A nanobody against a bacterial carrier domain-containing protein

The target is a carrier domain-containing protein from bacteria.

Target sequence: MTKDDVFAAVKEVILDTLPDLDASLVTPERSLSELGANSVDRAEIVVSSMAALRVKASALELREAKNIGGLVDILHGKTEVRA

Starting nanobody, numbered sequentially along the chain: QVQLVESGGGLVQAGGSLRLSCAVSGRTSSILSMGWFRQAPGKEREFVATIFPIIDLILYADSVKGRFTISRDTAKNMVFLQMNSLKIEDTALYYCAVDLPPGGGSRFRSGKYKYWGQGTQVTVSS

All structures here are predicted, and every verdict on binding is computed from them rather than measured.

1. The first step is P101L+S106G+S110V, in the binder's CDR3. P101 grazes target A51, S110 grazes target D16 and T17, and S106 has no lasting partner. Computed binding goes down sharply, and the starting design remains the incumbent. The variant has no reliable placement on the target. Valine may suit the polar D16 and T17 poorly, but its effect is not isolated.

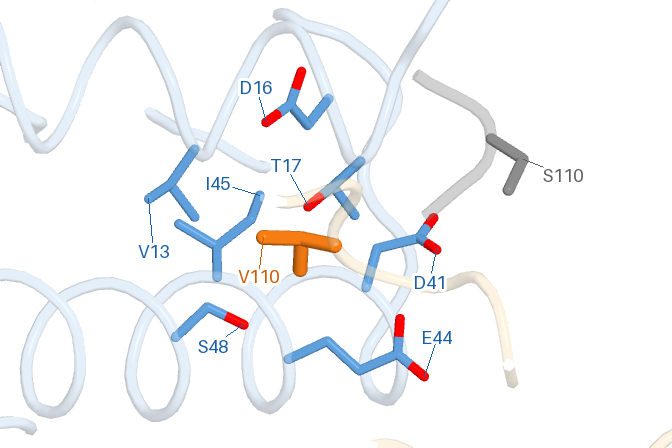
Binder S110V near target D16, T17 and E44, with the old side chain gray, the new one orange and target residues blue. Throughout, dashed lines are the polar contacts of just the one model drawn; only those that persist from model to model count as bonds in the text.

2. P101A+Y113H alters two light CDR3 contacts, P101 with target A51 and Y113 with target E44. The pair is expected to help and is carried forward. The binder shifts, A101 still brushes A51, and H113 has no consistent contact. Removing proline's backbone constraint may let the loop settle, though either substitution could be responsible.

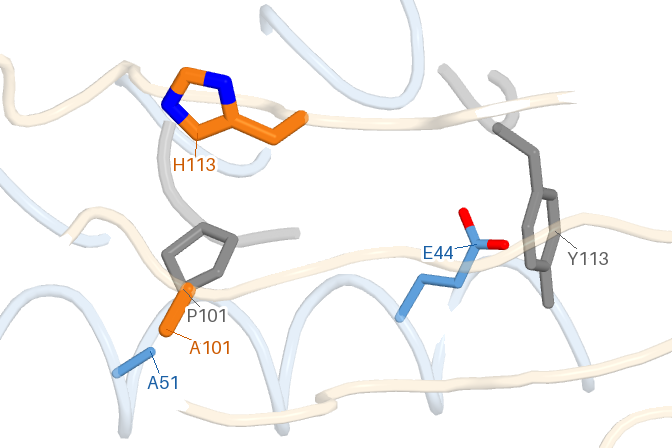
Binder P101A+Y113H with target E44 and A51.

3. Next comes F52V+D99E+K112S. In CDR2, F52 rests on target A43, E44 and V47; in CDR3, D99 lies near the like-charged target E44, and K112 has no regular partner. The set is predicted to destabilize the complex greatly and is dropped. No dependable pose emerges. Valine probably covers less helix surface than phenylalanine, while glutamate retains the unfavorable charge.

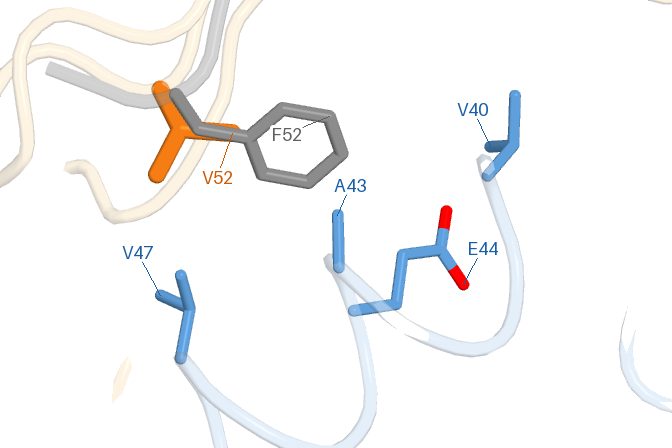
Binder F52V with target V40, A43, E44 and V47.

4. In I54A+A101L+R109S, CDR2's I54 skims target M50, A101 skims target A51, and CDR3's R109 lies against target E12. Computed binding goes up, making this the incumbent. L101 packs against target S48 and A51, while A54 lightly meets target V47 and M50, and S109 target D16. Binder L32 trades target A51 for E44, and binder I55 settles onto target M50. Leucine's longer nonpolar side chain plausibly fills space along the helix, but the credit belongs to the set.

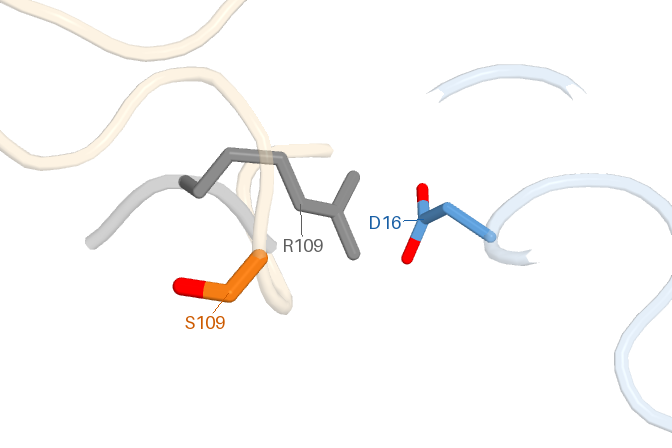
Binder R109S beside target D16.

5. R107P+S110V replaces CDR3 residues in faint contact with target A52 and D16, respectively. This is expected to hurt, so the incumbent stays. P107 still grazes A52, whereas V110 loses touch with the target. A hydroxyl may be a better neighbor for aspartate than a hydrophobic branch is.

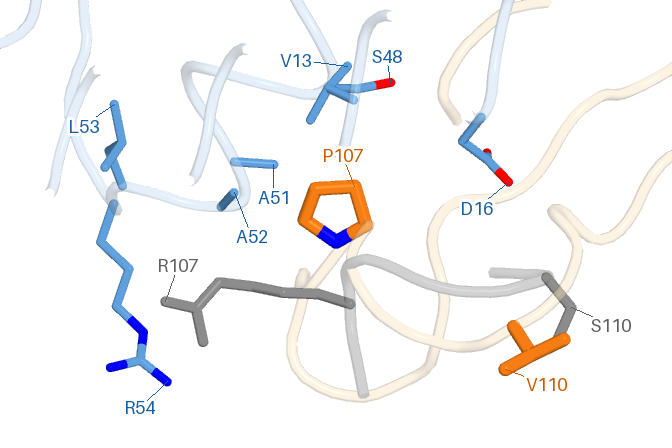
Binder R107P+S110V with target residues including D16, A51 and A52.

6. R107P+G111T+K114T changes the arginine that brushes target A52 and two CDR3 residues without stable contacts. Computed binding goes down, and none is kept. P107 skims target A52 and L53, and binder S33 gains a hydrogen bond to target E44. However, binder L32 and L101 lose their packing on target E44 and S48, respectively. Replacing the flexible glycine may reshape the loop at the expense of that packing.

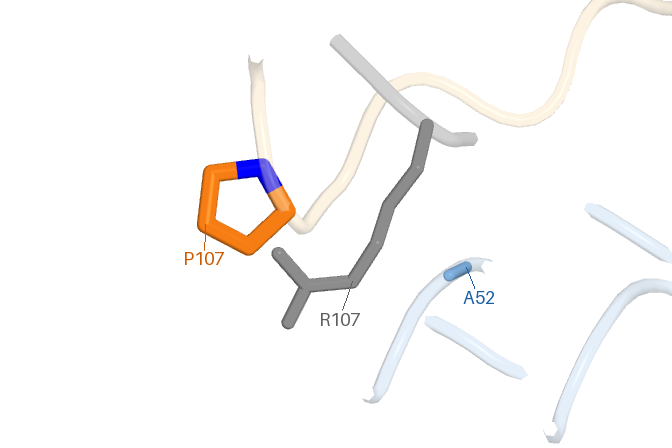
Binder R107P beside target A52.

7. S30N+R107P combines the same substitution near target A52 with one at S30, a CDR1 residue with no persistent contact. Computed binding is essentially unchanged, and the incumbent stands. N30 finds no partner, and P107 keeps the light touch on A52. Proline thus seems tolerable in this pose, suggesting that the losses in steps 5 and 6 involve its companions.

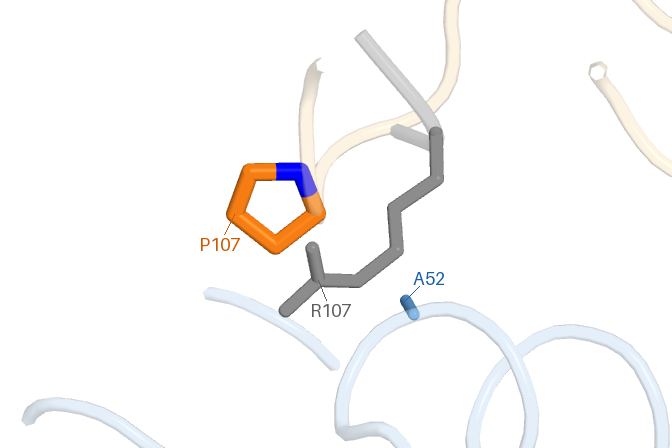
Binder R107P and target A52.

8. F52R+F108I+S109R spans two loops. F52 covers target A43, E44 and V47, CDR3's F108 leans on target A52, and S109 grazes target D16. The combination is expected to hurt badly and is discarded. The binder cannot be placed with confidence. Although arginine could pair with E44, its charge probably fits poorly between the nonpolar A43 and V47.

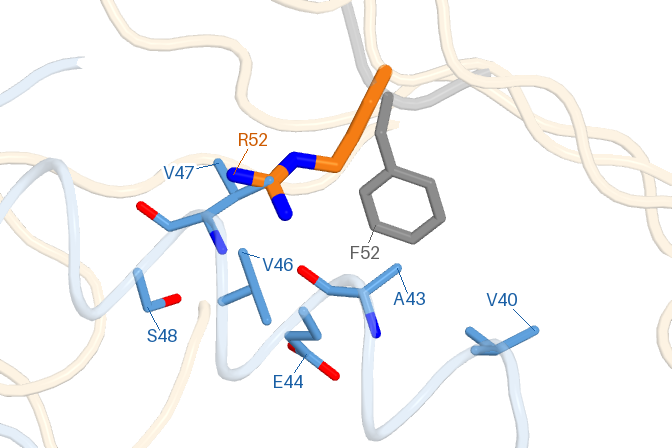
Binder F52R with target residues including A43, E44 and V47.

9. F52W+F108I enlarges the ring lying on target A43, E44 and V47 and removes the one on target A52. Computed binding goes down steeply, leaving the incumbent in place. The contacts are too uncertain to read. Tryptophan may be too bulky here, or the loss of F108 may be costly in itself.

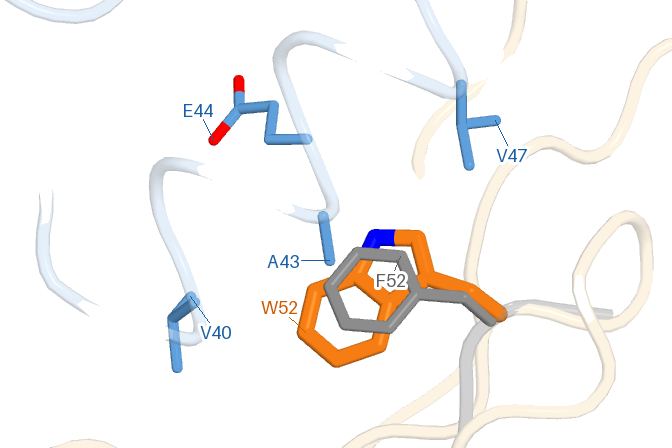
Binder F52W with target V40, A43, E44 and V47.

10. F52L+I55T+F108L changes those same phenylalanines along with CDR2's I55, which sits against target V47 and M50. The trio is predicted to destabilize the complex severely and is set aside. No trustworthy pose results. Every replacement is smaller, and threonine adds polarity, so reduced hydrophobic coverage is a likely cause.

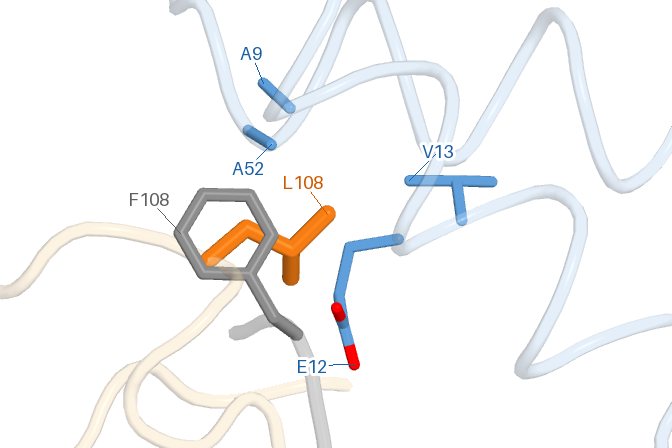
Binder F108L with target A9, E12, V13 and A52.

11. F52K+A54M lies within CDR2, where F52 presses on target A43, E44 and V47 and A54 just reaches target V47 and M50. It is expected to hurt greatly and is not adopted. The model gives no clear binding arrangement. Lysine would bring charge onto a partly nonpolar surface, and methionine might crowd its neighbors.

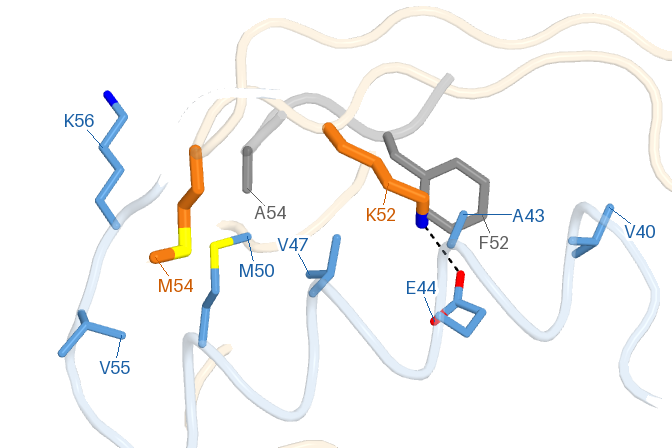
Binder F52K+A54M with target residues including E44, V47 and M50.

12. F52N+L101V affects adjoining patches of one target helix, with F52 on A43, E44 and V47 and L101 on S48 and A51. Computed binding goes far down, so the incumbent holds. The variant's position is unresolved. A small polar amide and a shorter aliphatic side chain would probably cover less of this helix.

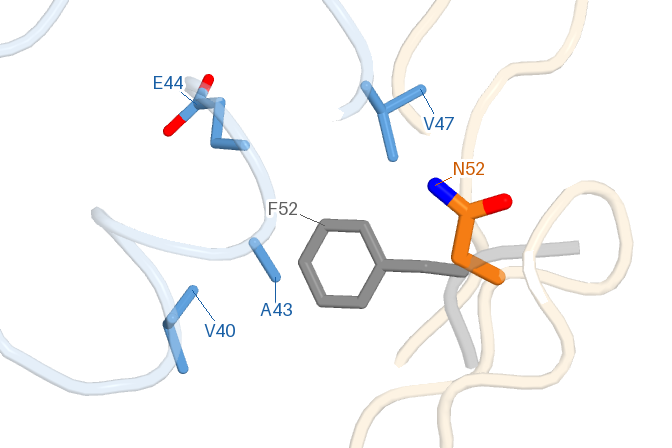
Binder F52N with target V40, A43, E44 and V47.

13. L32Y+L101R replaces CDR1's L32, which lies against target E44 and V47, and L101, against target S48 and A51. The pair is predicted to destabilize the complex strongly and is dropped. There is no credible pose to inspect. Both new side chains are larger and more polar, and may not fit where the leucines do.

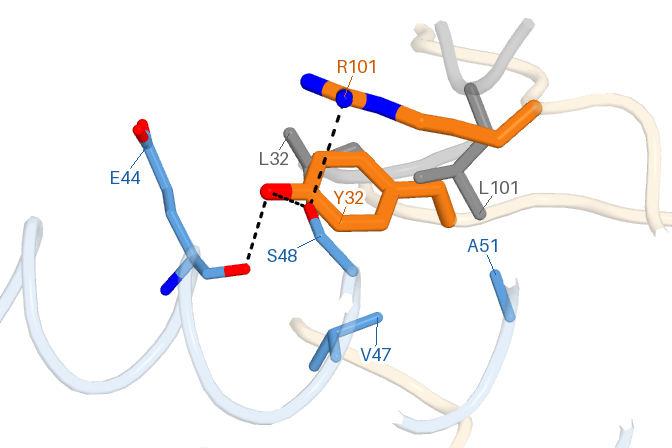
Binder L32Y+L101R with target E44, V47, S48 and A51.

14. S33N+H113A changes a CDR1 residue and a CDR3 residue, neither in sustained contact with the target. It is predicted to stabilize the complex greatly and becomes the incumbent. The new residues also lack steady contacts, but the pose moves: binder T50 and F52 gain packing on target V40, and binder R107 on target L18. R107 also forms a salt bridge with target D41. Contacts at the substituted positions do not explain the gain, so an indirect effect on loop shape is plausible.

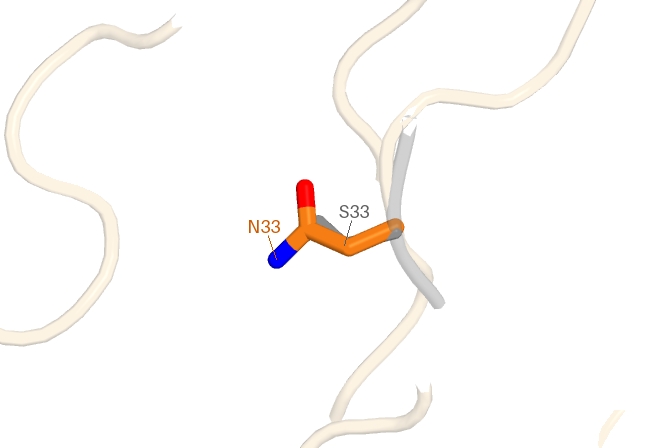
Binder S33N, with no target residue near enough to draw.

15. In F52L+G105F, the outgoing phenylalanine spans target V40, A43, E44 and V47, and CDR3's G105 lightly meets target D16, T17, E44 and S48. Computed binding goes down sharply, and the incumbent is retained. No reliable complex is modelled. Leucine may not replace the ring's broad surface, and a ring at 105 may clash where glycine fits.

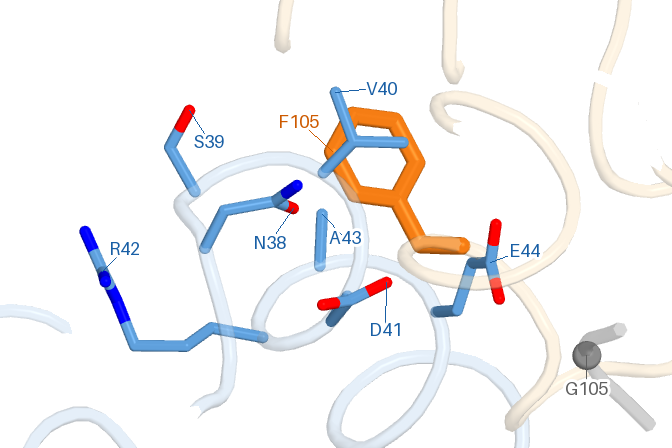
Binder G105F with target residues N38 through E44.

16. T50V+L59F alters CDR2, where T50 rests on target V40 and L59 on target S39 and V40. The pair is expected to hurt and is not kept. V50 only grazes V40, while F59 extends to target A43. Binder I55 moves from target M50 to A43, and binder R107 and S109 gain contacts with target D41. Meanwhile L101 loses its packing on target S48, and R107 its backbone hydrogen bond to target E44. The larger ring may nudge the binder away from more valuable interactions.

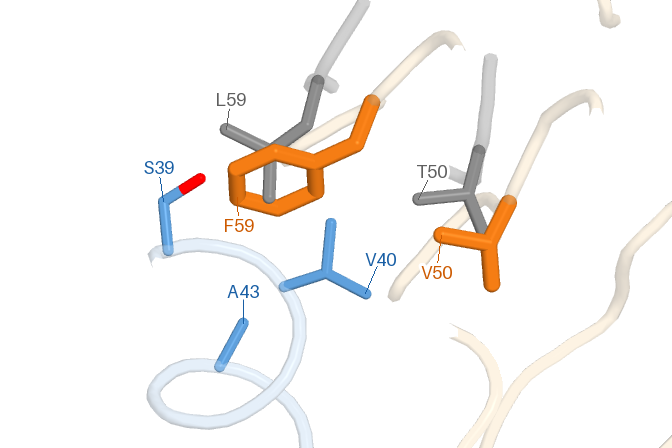
Binder T50V+L59F with target S39, V40 and A43.

17. L101A+G105K shortens the leucine on target S48 and A51 and replaces the glycine near target D16, T17, E44 and S48. Computed binding holds about level, so the incumbent stays. A101 merely brushes A51, and K105 lies against D16. Binder S106 gains hydrogen bonds to target D16 and E44, and binder L32 packs against target S48. T50's packing on target V40 and R107's backbone bond to target E44 disappear. Lysine may suit this acidic neighborhood, with gains and losses apparently cancelling.

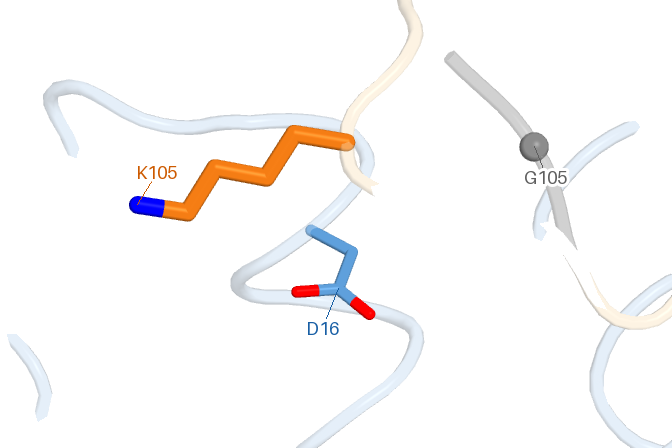
Binder G105K beside target D16.

The best design comes from step 14. It carries S33N+I54A+P101L+R109S+Y113A relative to the start, and its predicted binding is far better.

Final sequence: QVQLVESGGGLVQAGGSLRLSCAVSGRTSSILNMGWFRQAPGKEREFVATIFPAIDLILYADSVKGRFTISRDTAKNMVFLQMNSLKIEDTALYYCAVDLLPGGGSRFSSGKAKYWGQGTQVTVSS

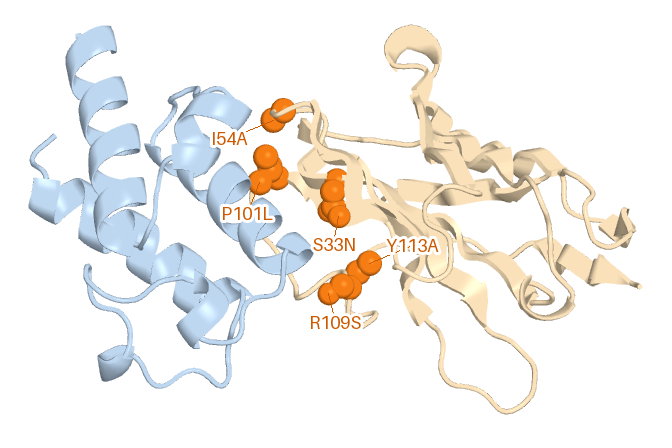
The whole final complex, with the target pale blue, the binder pale orange and side chains that differ from the start as orange spheres.

The predictions favor hydrophobic coverage of the target helix from S39 to A51. Binder F52 is central, lying across target V40, A43, E44 and V47. Every variant replacing it fares far worse, although it is never changed alone. Around it, binder F47, T50, L59 and F108 enclose target V40, while the aliphatic L32 and I55 cover target V47, with I55 also reaching M50. Binder L101 covers target S48 and A51, though alanine is tolerated there alongside G105K.

They also favor polar partners from CDR3. Binder R107 pairs with target D41 and hydrogen-bonds to the backbone of target G36, and binder S109 bonds to target N38. The backbone of binder residues 106 to 108 bonds to target E44, despite the like charge of binder D99 nearby. N33 and A113 are best kept together, even without direct contacts. The combinations to avoid are those that shrink, enlarge or charge position 52, put large polar residues at both 32 and 101, or pair valine at 50 with phenylalanine at 59.